# Minibinder mutations against a Rikenellaceae nucleoside phosphorylase domain-containing protein

The target is a nucleoside phosphorylase domain-containing protein from Rikenellaceae.

Target sequence: MNPTLAILTATELEQRPLRASLDHLSSRFSLVWHVGGMGAGATAESVMRLVHNHRPAWLVQAGIAGTLSEEVEVTESVLVASDYQADLGAWRPETERFEPFTVAESAVVRCPYTSPLETSFRTVAARSVNCACSPLIPHGAAMVETMEGAAFFRACQNAGVPFLQLRTISNRVGEPRDQWRIPEALDQLSQDLYRLVTMLSDYPL

Starting binder sequence: SRYDLSPEDAQYLLEIAMLAAFFSPESPERFLDDFAEDLGMSMDEAFELIEELFGMSFEEIVENPDEFFRRFQ

All structures here are computed models, and the binding outcomes are predicted from them rather than measured.

## Contacts around target Leu13

Round 1 introduces F31E in binder helix 2, where Phe31 packs against target Leu13, Ile182, Pro183 and Leu186. In silico, F31E should lower affinity for the target. Glu31 reaches only Leu13, and binder Ser27 loses its contact with target Pro183. A charged carboxylate is probably a poor substitute for an aromatic ring on this nonpolar patch. The parent sequence keeps Phe31.

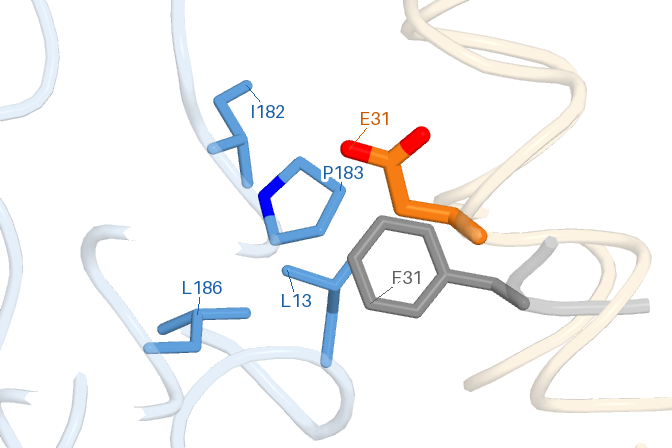
F31E beside target Leu13, Ile182, Pro183 and Leu186, with the old side chain in gray, the new one in orange and target residues in blue. Here and below, any dashes link polar atoms that lie close in one sampled model; the text follows the consensus of the predictions, so the two can differ.

Round 2 combines E8P, L19I and F22R in helix 1. Binder Glu8 grazes target Glu12 and Arg16, Leu19 rests on target Leu13, and Phe22 just brushes target Arg177. The variant is annotated as strongly affinity-lowering in the prediction and is dropped. No reliable bound arrangement emerges. Proline may distort the helix, isoleucine may fit Leu13 less well, or arginine may repel Arg177, but these effects cannot be separated.

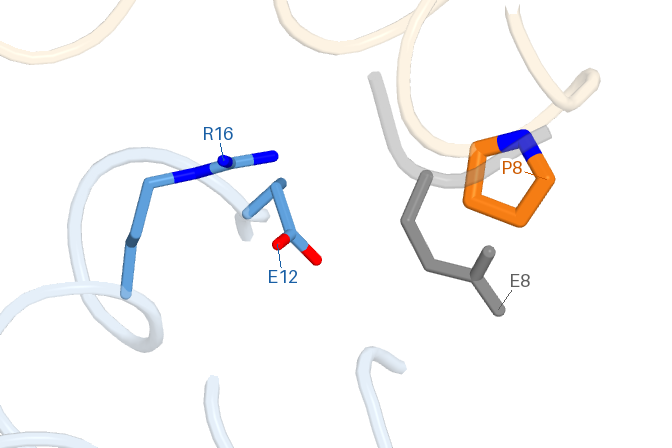
E8P near target Glu12 and Arg16, with the variant overlaid on the parent pose.

Round 3 makes E15T in helix 1. Binder Glu15 lies against target Thr11, Glu12 and Leu13 and hydrogen-bonds to the backbone of the latter two. Bottom line on E15T: much poorer predicted binding, so Glu15 stays. The model cannot place the binder with confidence. Threonine is short and uncharged, and probably cannot reproduce the carboxylate's hold on the target backbone.

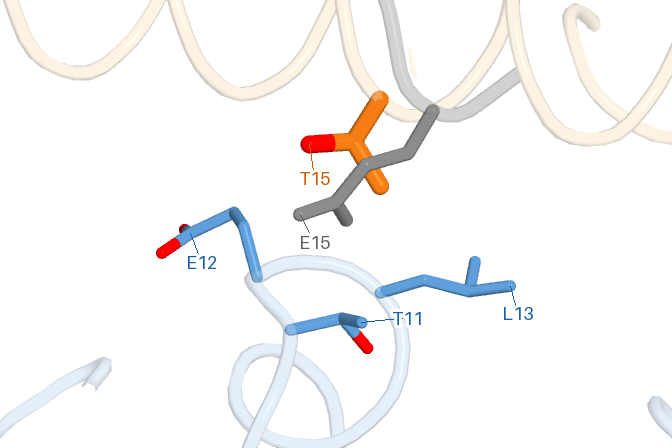
E15T beside target Thr11, Glu12 and Leu13.

Round 4 makes E15D, replacing the same backbone-bonding glutamate with an acid one methylene shorter. In silico, E15D should lower affinity, though less severely than E15T, and it is set aside. Asp15 preserves the hydrogen bonds and the Leu13 contact but no longer packs on target Thr11 or Glu12. Binder Leu19 gains contact with target Ile182, while binder Ser24 and Ser27 lose target Asp178 and Pro183, respectively. The binder seems to shift to accommodate the shorter reach, suggesting that length matters alongside charge.

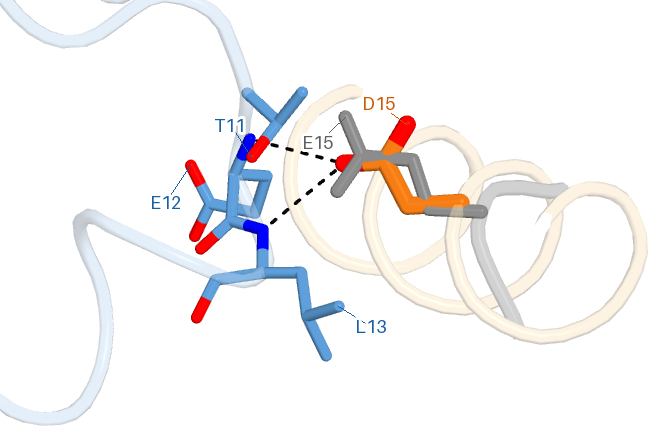
E15D beside target Thr11, Glu12 and Leu13.

## Helix 2 and the contacts across from it

Round 5 introduces L39K at a helix 2 position with no persistent target contact. Variant L39K is annotated as affinity-enhancing in the prediction and becomes the parent sequence. Lys39 also makes no lasting contact, so the interface offers no explanation for the gain.

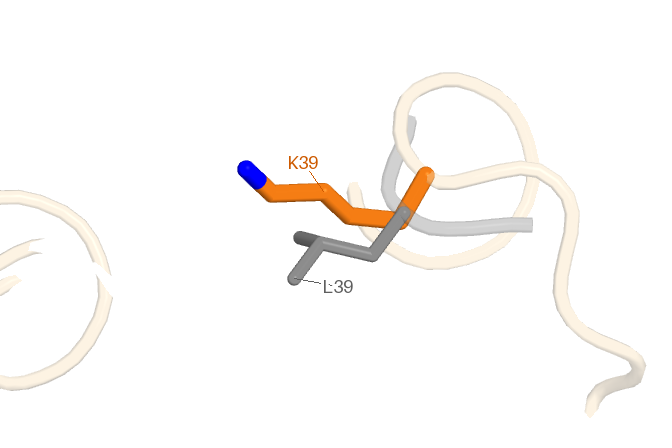
L39K, with no target residue near enough to be drawn.

Round 6 combines D9E, Q11R and F23R. In helix 1, binder Asp9 forms a salt bridge with target Arg16 and Gln11 leans on target Glu12. Binder Phe23, in the following loop, packs against target Arg177, Trp180 and Ile182. Bottom line on this combination: far poorer predicted binding, and it is discarded. The complex has no dependable pose. Placing a positive charge beside Arg177 and a nonpolar surface is a plausible cause, although F23R is not tested alone.

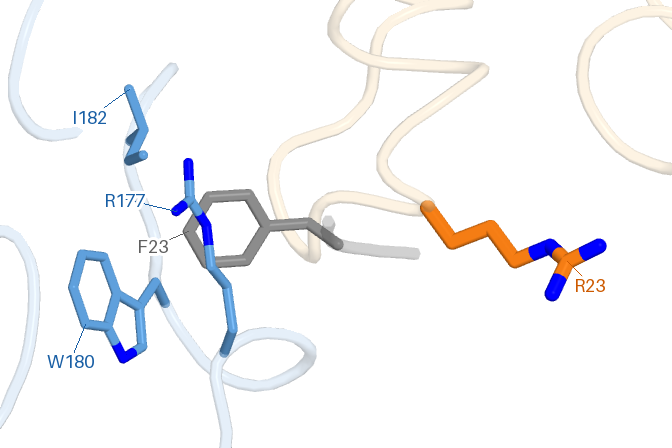
F23R beside target Arg177, Trp180 and Ile182.

Round 7 makes D33K in helix 2, where Asp33 has no regular contact with the target. In silico, D33K should leave affinity about the same. Lys33 likewise stays clear of the target, which probably explains why the charge reversal is tolerated. The parent sequence retains Asp33.

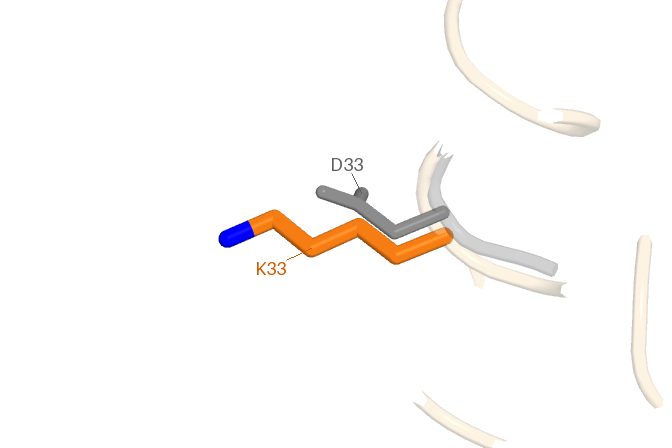
D33K, with no target residue near enough to be drawn.

Round 8 combines D9E, Y12F and E15Q in helix 1. Binder Asp9 pairs with target Arg16, Tyr12 lies across target Glu12, Leu13 and Arg16, and Glu15 bonds to the target backbone. The variant is annotated as strongly affinity-lowering in the prediction and is not kept. Its placement on the target is uncertain. Loss of the charge at position 15 would fit the earlier results there, but the longer acid at position 9 or the missing tyrosine hydroxyl could also contribute.

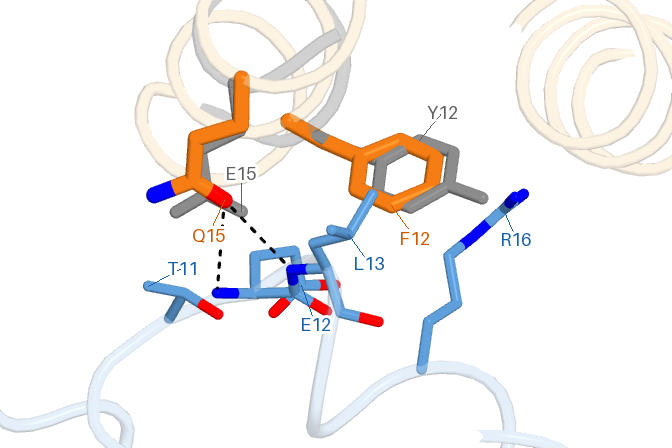
E15Q and Y12F beside target Thr11, Glu12, Leu13 and Arg16.

## The segment facing target Arg177 and Asp178

Round 9 introduces F22L near the end of helix 1, where Phe22 packs against target Arg177 in the parent sequence. Bottom line on F22L: predicted binding essentially unaffected. Leu22 only skims Arg177, suggesting that the ring's packing contributes little. The mutation is not carried forward.

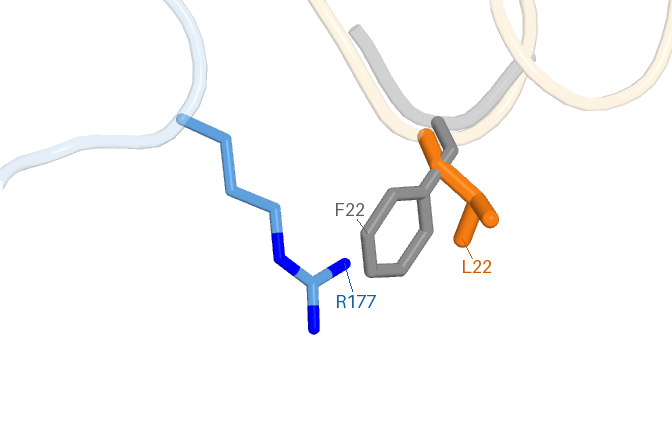
F22L beside target Arg177.

Round 10 makes S24P in the loop between helices 1 and 2, where Ser24 touches target Asp178. In silico, S24P should raise affinity, and it joins L39K in the parent sequence. Pro24 keeps the Asp178 contact. Elsewhere, binder Asp38 gains a salt bridge with target Arg16, binder Lys39 comes close to that same positive charge, and binder Glu8 loses a backbone hydrogen bond to it. Proline restricts backbone motion and may hold the loop in a shape that seats the helices better.

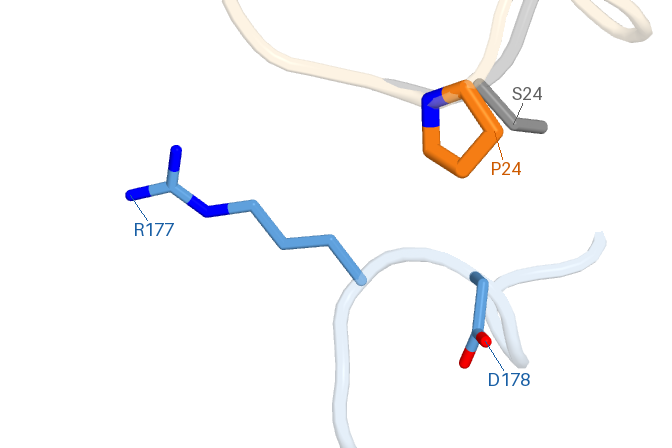
S24P beside target Arg177 and Asp178.

Round 11 makes P25G at the start of helix 2, where Pro25 has no sustained target contact. Variant P25G is annotated as strongly affinity-lowering in the prediction, so Pro25 stays. Gly25 makes glancing contact with target Asp178, while binder Pro24, Ser27 and Phe31 lose their packing on target Asp178, Pro183 and Ile182, respectively. Flexible glycine probably loosens a turn that positions these neighbors.

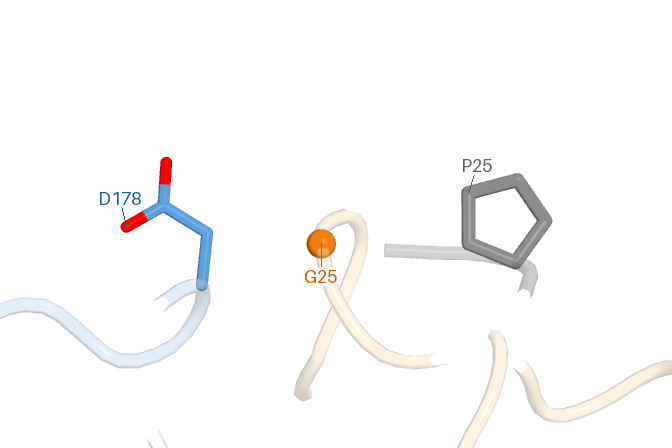
P25G near target Asp178, with the parent binder overlaid on the new pose.

## Polar positions along helices 1 and 2

Round 12 introduces E15L. In the current parent sequence, Glu15 packs on target Thr11 and Glu12 and bonds to the backbone of Glu12 and Leu13. Bottom line on E15L: much poorer predicted binding, and the mutation is dropped. No convincing pose is found. A leucine side chain cannot form hydrogen bonds, so it would probably cover the target's backbone groups without satisfying them.

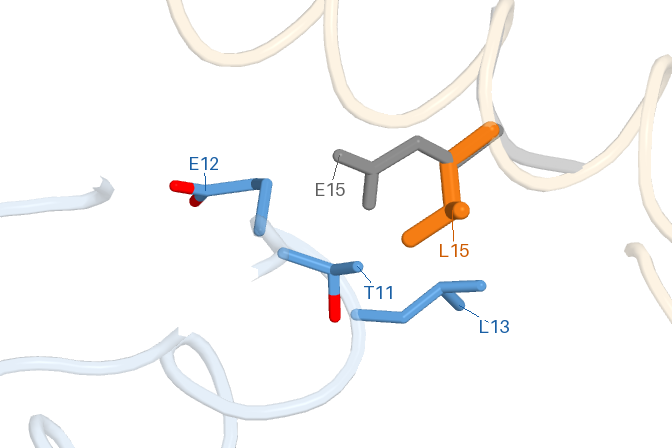
E15L beside target Thr11, Glu12 and Leu13, with the variant overlaid on the parent pose.

Round 13 combines F22Q, D38E and L49I. Binder Phe22 now has both packing and a backbone hydrogen bond with target Arg177, Asp38 pairs with target Arg16, and Leu49 in helix 3 has no consistent target contact. In silico, the combination should raise affinity, and all three mutations enter the parent sequence. Gln22 hydrogen-bonds to Arg177, Glu38 maintains the salt bridge, and Ile49 stays off the interface. An amide may suit the arginine better than a ring does, and the longer acid may reach Arg16 more easily, but no single mutation can be credited.

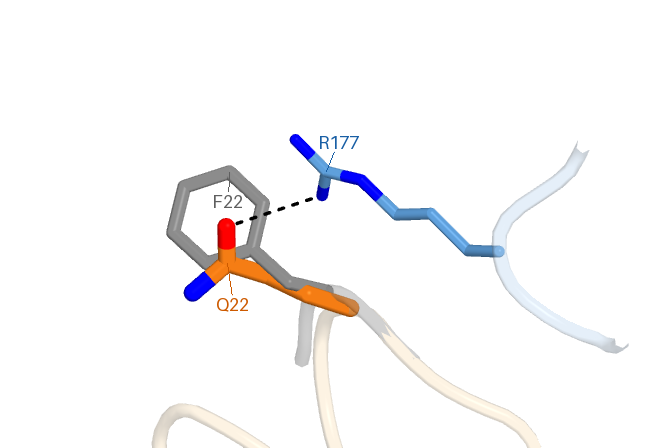
F22Q beside target Arg177.

Round 14 makes D34S in helix 2, where Asp34 does not steadily engage the target. Variant D34S is annotated as affinity-preserving in the prediction and is not adopted. Ser34 gains no stable contact either, so the charge here appears dispensable.

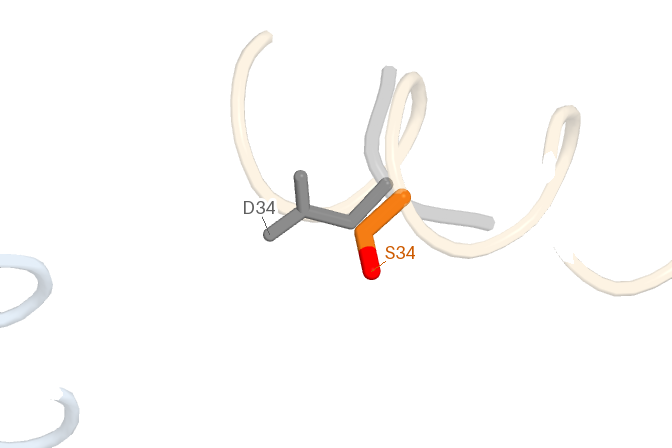
D34S, with no target residue near enough to be drawn.

Round 15 makes E15M, replacing the glutamate that packs on target Thr11, Glu12 and Leu13 and bonds to their stretch of backbone. Bottom line on E15M: far poorer predicted binding, so the parent sequence stands. The binder again lacks a well-defined position. Methionine is long and flexible but has no carboxylate, suggesting that reach alone is insufficient.

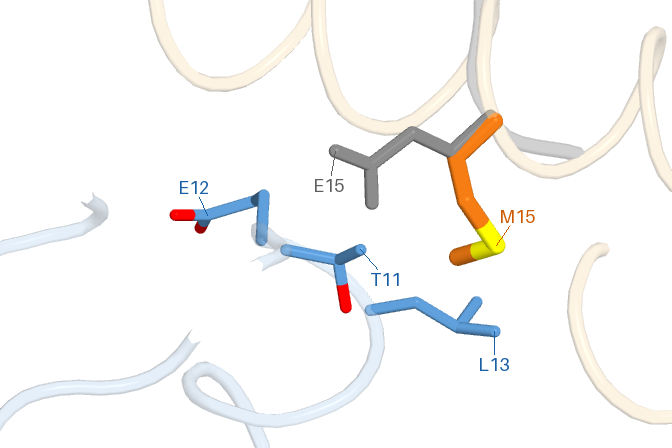
E15M beside target Thr11, Glu12 and Leu13, with the variant overlaid on the parent pose.

## The interface as a whole

The best design comes from round 13 and carries F22Q, S24P, D38E, L39K and L49I. It is predicted to bind far better than the starting design, with a confidently modeled interface.

Final binder sequence: SRYDLSPEDAQYLLEIAMLAAQFPPESPERFLDDFAEEKGMSMDEAFEIIEELFGMSFEEIVENPDEFFRRFQ

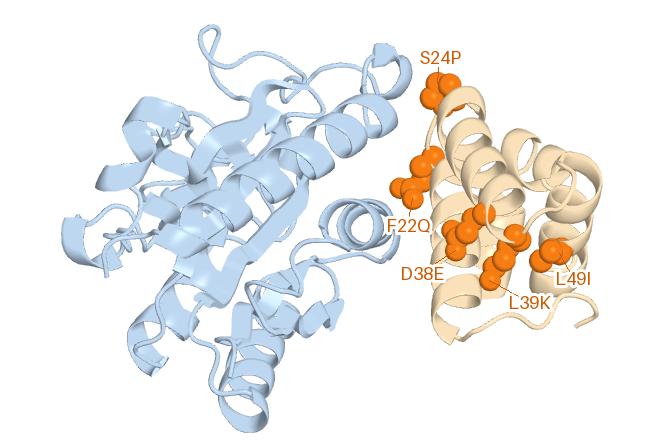
The final complex, with the target in pale blue, the binder in pale orange and side chains that differ from the start as orange spheres.

The predictions most clearly favor glutamate at binder position 15, with both the length and the carboxylate to engage the backbone of target Glu12 and Leu13. They also favor a large nonpolar residue, here Phe31, against target Leu13, Ile182, Pro183 and Leu186. Binder Tyr12 and Leu19 on target Leu13, and Phe23 on target Arg177, Trp180 and Ile182, extend this packing, although none is varied alone.

At the edges, the best model places the binder acids Asp9 and Glu38 against target Arg16, and the amide of Gln22 against target Arg177. Prolines are favored at binder positions 24 and 25, probably for shaping the turn. Lys39 is favored for reasons the contacts do not reveal, while positions 33 and 34 tolerate the changes tried.

The predictions argue against shortening Glu15 or removing its charge, putting an acid at position 31, or placing glycine at position 25. Arginine at position 22 or 23, facing target Arg177, also warrants caution, though that evidence comes only from combined mutations.